# Reshaping a minibinder against a BrnT family toxin

The starting design is an 82-residue minibinder with three helices. Its second and third helices, and the long loop between them, rest against the target, a bacterial toxin of the BrnT family.

Target sequence: MINWAQVTGFDWDEGNSRKNAEKHGANQSEAEEIFFNEPLLVLVDSKHSQTEARFHALGSTDDERLLHITFTLRQNGTLIRVISARDMHRKERAVYEQAKKDA

Starting binder: NKKKELLKKYKKELDEAGKDAKKVEAVIAKIFSAALAFRFGANGEELPSSPFGVSRPPTEFVKELKKLYKKAKKKLKKIKAQ

Predicted complex (target, then binder):
Amino acid sequence: MINWAQVTGFDWDEGNSRKNAEKHGANQSEAEEIFFNEPLLVLVDSKHSQTEARFHALGSTDDERLLHITFTLRQNGTLIRVISARDMHRKERAVYEQAKKDA
Amino acid sequence: NKKKELLKKYKKELDEAGKDAKKVEAVIAKIFSAALAFRFGANGEELPSSPFGVSRPPTEFVKELKKLYKKAKKKLKKIKAQ
Repeated sequence: MINWAQVTGFDWDEGNSRKNAEKHGANQSEAEEIFFNEPLLVLVDSKHSQTEARFHALGSTDDERLLHITFTLRQNGTLIRVISARDMHRKERAVYEQAKKDA
Repeated sequence: NKKKELLKKYKKELDEAGKDAKKVEAVIAKIFSAALAFRFGANGEELPSSPFGVSRPPTEFVKELKKLYKKAKKKLKKIKAQ
């Protein structure tokens, strides 16, 4: 599980900022917003045991854009490194919308 | 009221940072950490397990922290843009 108490921010550089903006049109502000808004669904991806642990998040921006975010933790678990930020696929939206009803 | 005192403290720290980018970044980090700690419960409260972990609903405190976070990020952007 993520130790959220030690997380202080995001690890952005030109690599992950430009990549997400160019490929999916999701900017840094939108990716950061989902960590403030409800609901936020987080899943640990344990399949990559020989690489950095990865996490998947489903969340909403302030303008109600529904994002899927792949992220890892850097700097000894203190920074969120966004790997990918994109619109949710149809199945992901269905899961997220059900979570909103159950909340 | 510790939550209101913390909000006042961060607002004051942001004002006192002036145009010092490192001080503004430090305030941003404190605000974000407080929002996550409250939302995901460092006080021994646990959310039910699911295929996805589910965070606690945001409160007025988290909403105020979000407002201040955005204000601080905007201030930092202006400092770096000159």

All the structures and outcomes described here are computed predictions, and none comes from an experiment.

On helix 2, the binder's Phe32 nestles among target residues Val7 to Phe10, Phe35, Phe36 and Ile80. Binder residues Leu36 and Phe40 lean on the target's Trp4, while the binder's Arg39 hydrogen-bonds to the target backbone. The loop follows a target strand, placing the binder's Phe52 against the target's Leu41, Leu43 and Val95. From helix 3, Lys66, Lys70 and Lys73 form salt bridges with the target's Asp62, Glu33 and Glu32.

Each variant is built on, and compared with, the best design so far, called the baseline.

## 1. A35N

A35N is computed to be neutral, so the baseline stays. The binder's Ala35, in helix 2, touches target Phe36. Asparagine keeps that contact and hydrogen-bonds to the backbone of target Phe35. Elsewhere, binder Lys70 loses its salt bridge to target Glu33, which may offset the gain.

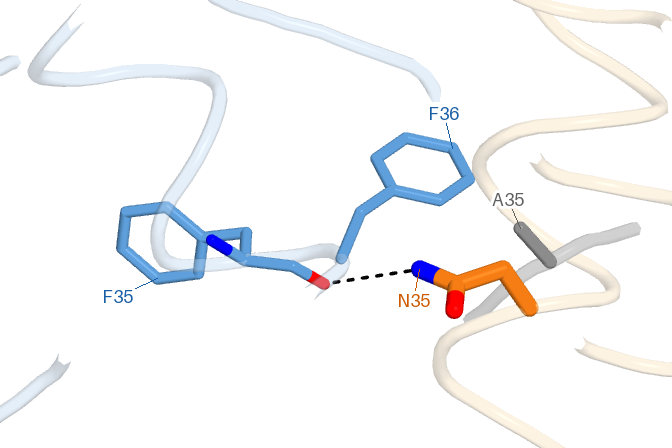
A35N beside target Phe35 and Phe36, with the old side chain in gray, the new one in orange and target residues in blue. Each close-up shows one of several predicted models, with close polar atoms joined by dashes; only those that persist from model to model count as bonds in the text.

## 2. L36Y/V62F

The pair L36Y/V62F is computed to be unfavorable and is dropped. Binder Leu36 lies against target Trp4 and Val7, while Val62 in helix 3 only grazes target Phe36. The variant cannot be placed reliably on the target. Crowding by the larger rings is plausible, but neither can be blamed individually.

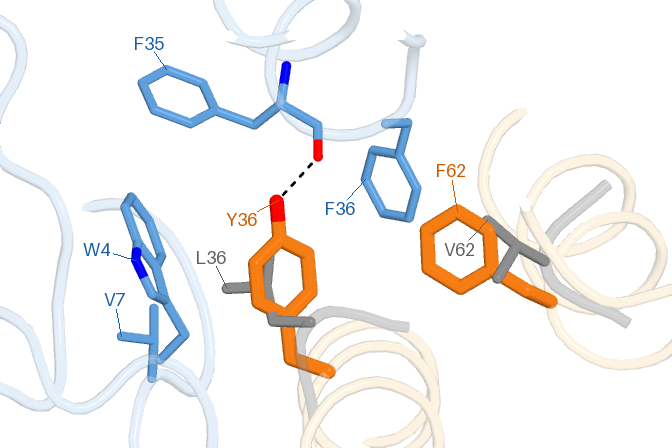
L36Y/V62F with target Trp4, Val7, Phe35 and Phe36.

## 3. P58V

P58V is computed to be favorable and becomes the baseline. In the binder's loop, proline contacts only target Glu38. Valine also reaches target Asn37 and makes a backbone hydrogen bond to Glu38. Proline has no backbone NH to donate, so restoring that group while keeping a compact nonpolar side chain may explain the benefit.

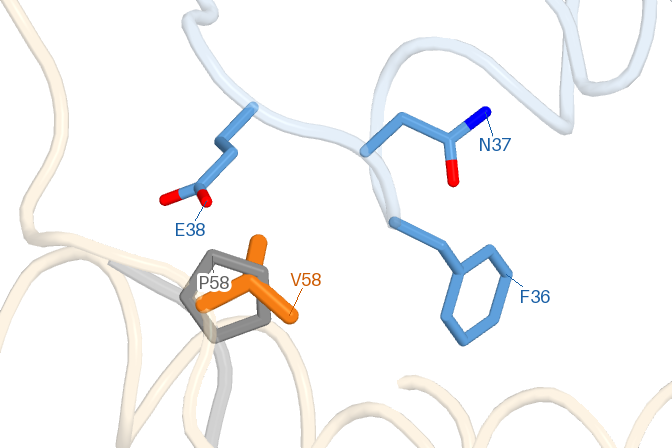
P58V near target Phe36, Asn37 and Glu38.

## 4. N43S/V58L

Together, N43S/V58L are computed to be unfavorable, and neither is kept. Serine gives up binder Asn43's faint contact with target Asn3. Leucine retains the backbone bond to target Glu38 but loses target Asn37. Valine's shorter shape may fit better, although the two loop substitutions are not tested separately.

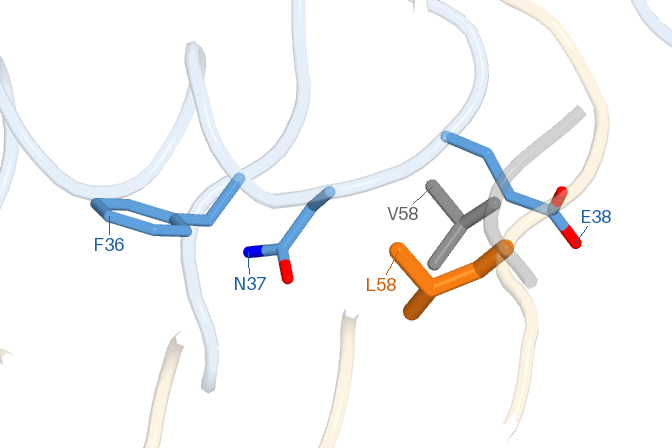
V58L alongside target Phe36, Asn37 and Glu38.

## 5. E45S/G53V

E45S/G53V is computed to be favorable, and both substitutions carry forward. Binder Glu45 brushes target Trp4, whereas serine has no lasting contact. Binder position 53 keeps its backbone hydrogen bond to target Val42.

The new packing appears between these sites, where binder Leu47 meets target Leu41 and Ala99. Valine permits fewer backbone shapes than glycine and might settle the loop, but serine could contribute too.

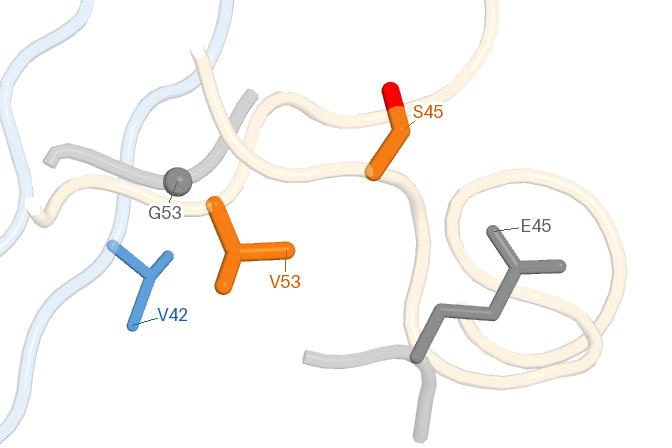
G53V and E45S, shown with target Val42.

## 6. A34R

A34R makes no appreciable computed difference and is left behind. Neither alanine nor arginine holds a steady target contact from this helix 2 position, which probably explains why so large a change is tolerated.

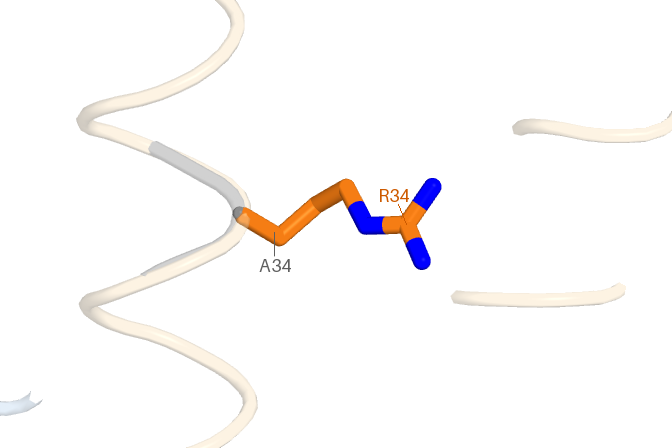
A34R, with no target residue near enough to draw.

## 7. F40Y

Adding a hydroxyl through F40Y is computed to be unfavorable, so phenylalanine stays. Binder Phe40, in helix 2, contacts target Trp4, Leu40 and Val42, while tyrosine keeps only Trp4. Burying a hydroxyl without a hydrogen-bond partner is costly, and this nonpolar patch appears to suit the plain ring.

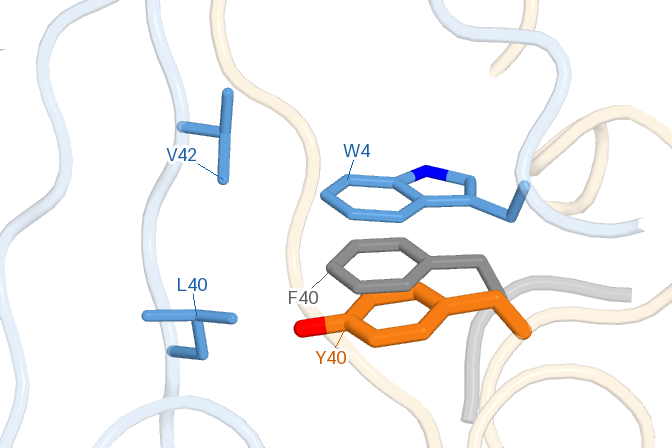
F40Y against target Trp4, Leu40 and Val42.

## 8. F32W/S33H/K73E

F32W/S33H/K73E is computed to be strongly unfavorable and is discarded. In the baseline, binder Phe32 fills its pocket, Ser33 hydrogen-bonds to the backbone of target Ala5, and Lys73 pairs with target Glu32. No dependable arrangement emerges for the variant. Tryptophan may overfill the pocket and glutamate may repel Glu32, but the three effects cannot be separated.

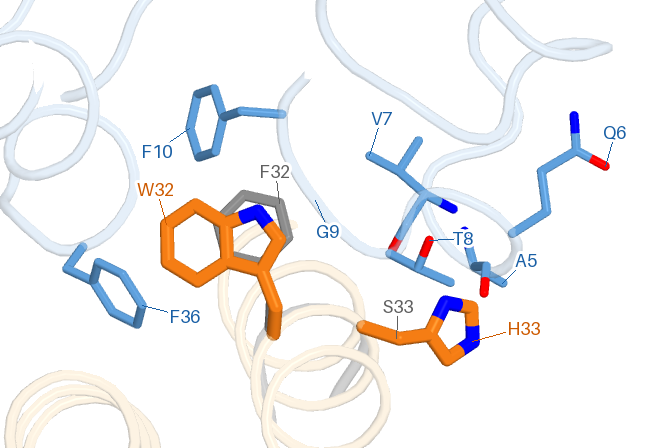
F32W and S33H overlaid on the earlier design's pose, with target Ala5 through Phe10 and Phe36.

## 9. S55Q/L65F

The computed effect of S55Q/L65F is strongly unfavorable, leaving the baseline in place. At binder position 55, glutamine preserves the backbone pairing with target Leu40 and reaches target Val42, but loses serine's additional hydrogen bond. In helix 3, phenylalanine loses Leu65's light touch on target Phe36.

Binder Phe40 also loses target Val42, so glutamine may be displacing useful packing. Other contacts are gained, however, and the size of the penalty is not fully explained.

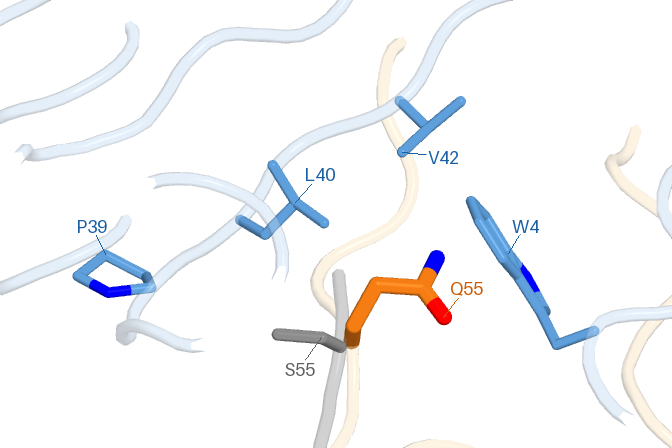
S55Q among target Trp4, Pro39, Leu40 and Val42.

## 10. L36G/S50Y

L36G/S50Y is computed to be roughly neutral and is not adopted. Binder Leu36 contacts target Trp4, Val7 and Phe35, whereas glycine merely skims Trp4. In the loop, tyrosine loses Ser50's marginal contact with target Val95. New contacts from binder Ala29, Ala37 and Arg39 suggest that helix 2 adjusts to compensate.

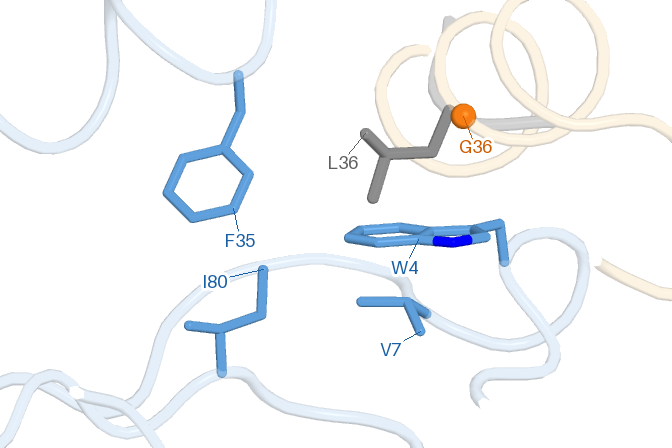
L36G with target Trp4, Val7, Phe35 and Ile80.

## 11. K3E/A26K/S55G

Computed to be favorable, K3E/A26K/S55G becomes the baseline. Binder positions 3 and 26, in helices 1 and 2, have no persistent target contact before or after. Gly55 keeps the backbone pairing with target Leu40 while shedding serine's other contacts, and binder Arg39 now rests on Leu40.

Serine's extra hydrogen bond thus seems dispensable. Glycine may leave useful room, although the two charge changes could also matter.

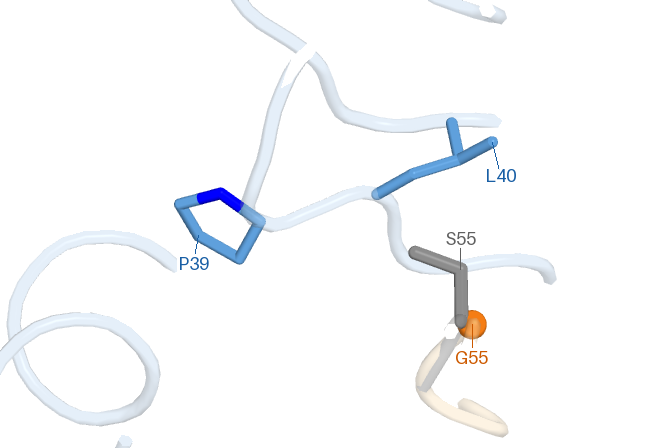
S55G next to target Pro39 and Leu40.

## 12. F32Y/F52W/Y69E

F32Y/F52W/Y69E is computed to be highly unfavorable and is set aside. It alters binder Phe32 in its pocket, Phe52 on the nonpolar patch around target Leu41, and Tyr69, which hydrogen-bonds to target Glu32. The variant's placement is too uncertain to read contacts from. Bulkier rings and a new negative charge near Glu32 are all possible causes.

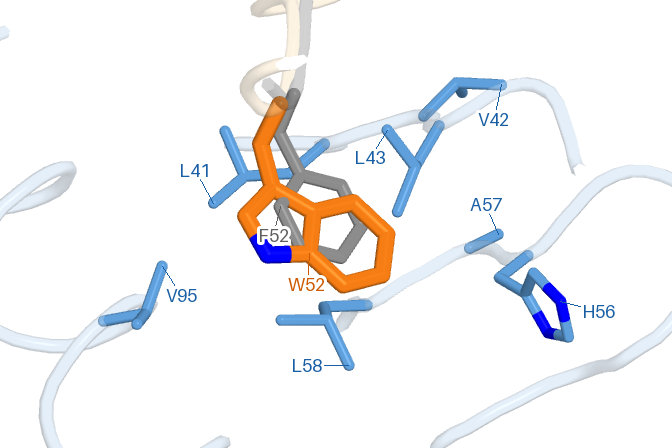
F52W with target residues including Leu41, Val42, Leu43, Leu58 and Val95.

## 13. V58T

V58T is computed to be unfavorable, so the loop keeps valine. Threonine has nearly the same shape, touches the same target Asn37 and Glu38, and retains the backbone bond. Those contacts do not explain the result. Exchanging a methyl for a hydroxyl may make burial costlier, and binder Arg39 also loses its contact with target Leu40.

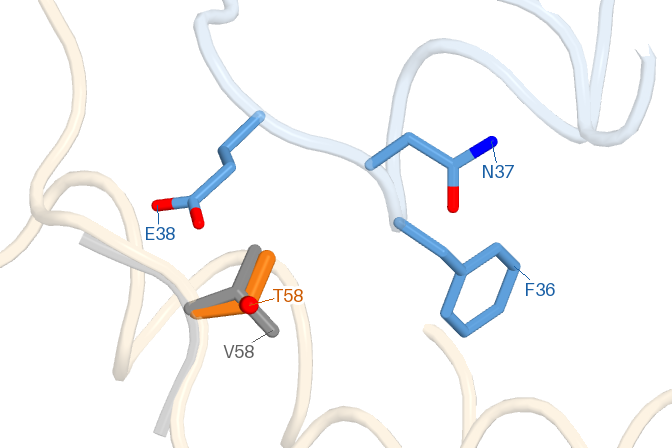
V58T beside target Phe36, Asn37 and Glu38.

## 14. F32S

The substitution F32S is computed to be unfavorable and is not retained. Binder Phe32 spans target Thr8, Gly9, Phe10, Phe35, Phe36 and Ile80. Serine offers only a hydrogen bond to the Thr8 backbone, and the binder shifts on the target. A small polar group apparently cannot replace the ring's broad packing.

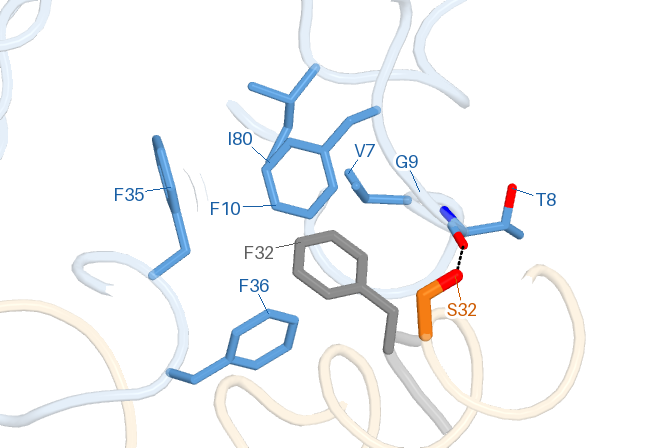
F32S among target Val7 through Phe10, Phe35, Phe36 and Ile80.

## 15. F52V

F52V is computed to be favorable and joins the baseline. Binder Phe52 lies against target Leu41, Val42, Leu43, Leu58 and Val95. Valine gives up that packing and forms a backbone hydrogen bond with Val42.

Its neighbors fill in: binder Pro51 sits against target Leu41, Leu43 and Val95, and binder Leu47 gains target Ile2, Val42 and Phe55. Removing the ring seems to let the loop realign along the strand, so even a well-packed side chain can be worth replacing.

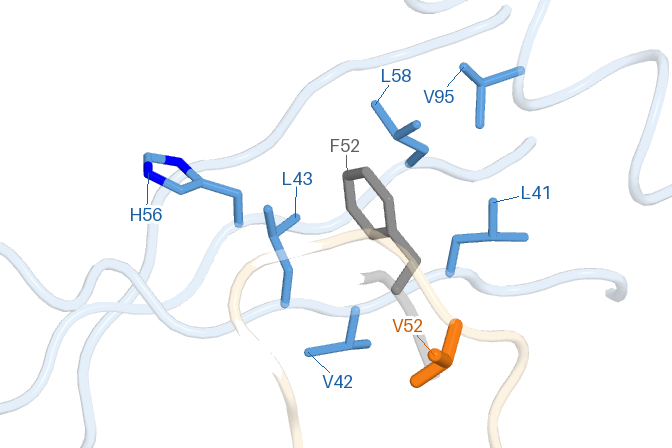
F52V with target Leu41, Val42, Leu43, His56, Leu58 and Val95.

## 16. V52I/V53P/V58A

In combination, V52I/V53P/V58A are computed to be strongly unfavorable, and the baseline holds. Binder Ile52 still bonds to target Val42, and Pro53 still touches target Leu41. Ala58 keeps its backbone bond but loses the packing against target Asn37 and Glu38. Binder Phe40 and Pro51 also lose contacts. Proline may distort the loop and alanine may be too small, though no substitution is isolated here.

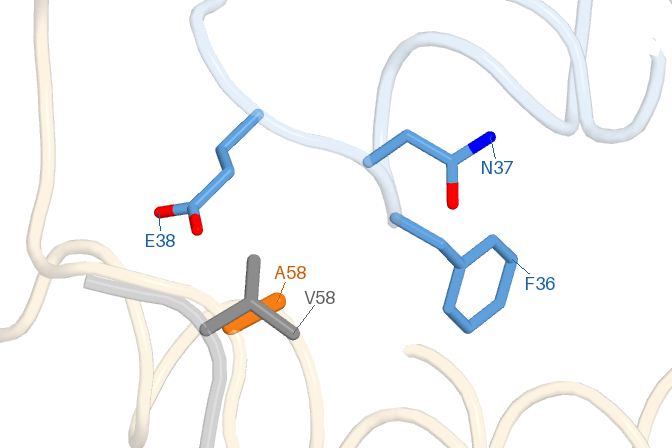
V58A near target Phe36, Asn37 and Glu38.

## 17. G44T/P51V

G44T/P51V is computed to be unfavorable and goes no further. Threonine loses binder Gly44's glancing contact with the target's N-terminus. Binder Pro51 fits against target Leu41, Leu43 and Val95, whereas valine hardly reaches the strand. Binder Pro48 also loses its backbone bond to target Val44. The loop may depend on proline's rigidity, glycine's freedom, or both.

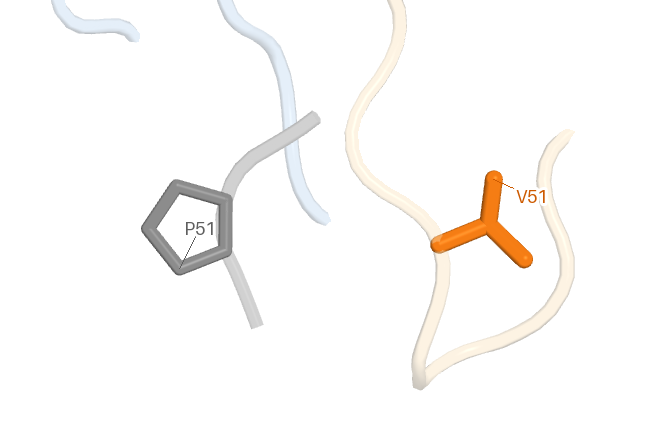
P51V with the old binder overlaid on the new pose and no target residue near enough to draw.

## 18. V53F

For V53F, the computed outcome is unfavorable, and valine remains. Binder Val53 contacts target Leu41, and phenylalanine extends this to target Pro39, Ala99 and Ala103. Yet binder Pro51 loses target Val95, suggesting that the ring gains its contacts at the expense of the loop's fit.

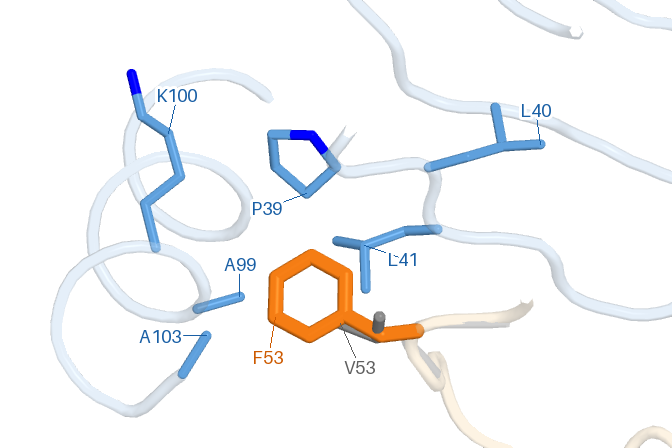
V53F with target Pro39, Leu40, Leu41, Ala99, Lys100 and Ala103.

## The final design

The best design is variant 15, carrying K3E/A26K/E45S/F52V/G53V/S55G/P58V. It is computed to be far more favorable than the start, and its interface is predicted with confidence.

Final binder: NKEKELLKKYKKELDEAGKDAKKVEKVIAKIFSAALAFRFGANGSELPSSPVVVGRPVTEFVKELKKLYKKAKKKLKKIKAQ

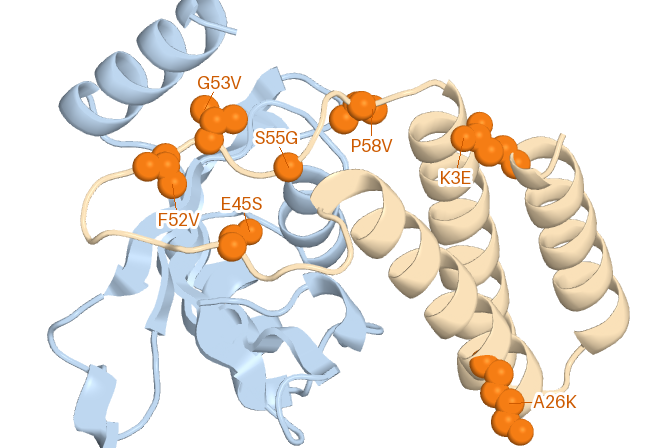
The final complex, with the target in pale blue, the binder in pale orange and side chains that differ from the start as orange spheres.

## What this target wants

On binder helix 2, the predictions favor phenylalanine at position 32, in the pocket by target Phe10 and Ile80, and at position 40, against target Trp4 and Leu40. Serine at the first and tyrosine at the second are each unfavorable. Between them, binder Arg39 supplies hydrogen bonds to the target backbone, though it is never varied.

In the binder's loop, they favor backbone pairing with target Leu40, Val42 and Val44, supported by compact residues: Pro51, Val52, Val53 and Gly55. The evidence for Pro51 and Gly55 comes only from combined substitutions. Phenylalanine fares worse than valine at both 52 and 53, despite touching more of the target. At binder position 58, valine does best among the residues tried, combining nonpolar packing with a backbone bond to target Glu38.

On helix 3, the favored design keeps Lys66, Lys70, Lys73 and Tyr69 facing the target's acidic Glu32, Glu33 and Asp62. Acidic replacements look risky, although they appear only alongside changes to binder Phe32. Overall, the predictions favor preserving the helices' aromatic and charged contacts while keeping the loop's side chains small enough for its backbone to lie along the target strand.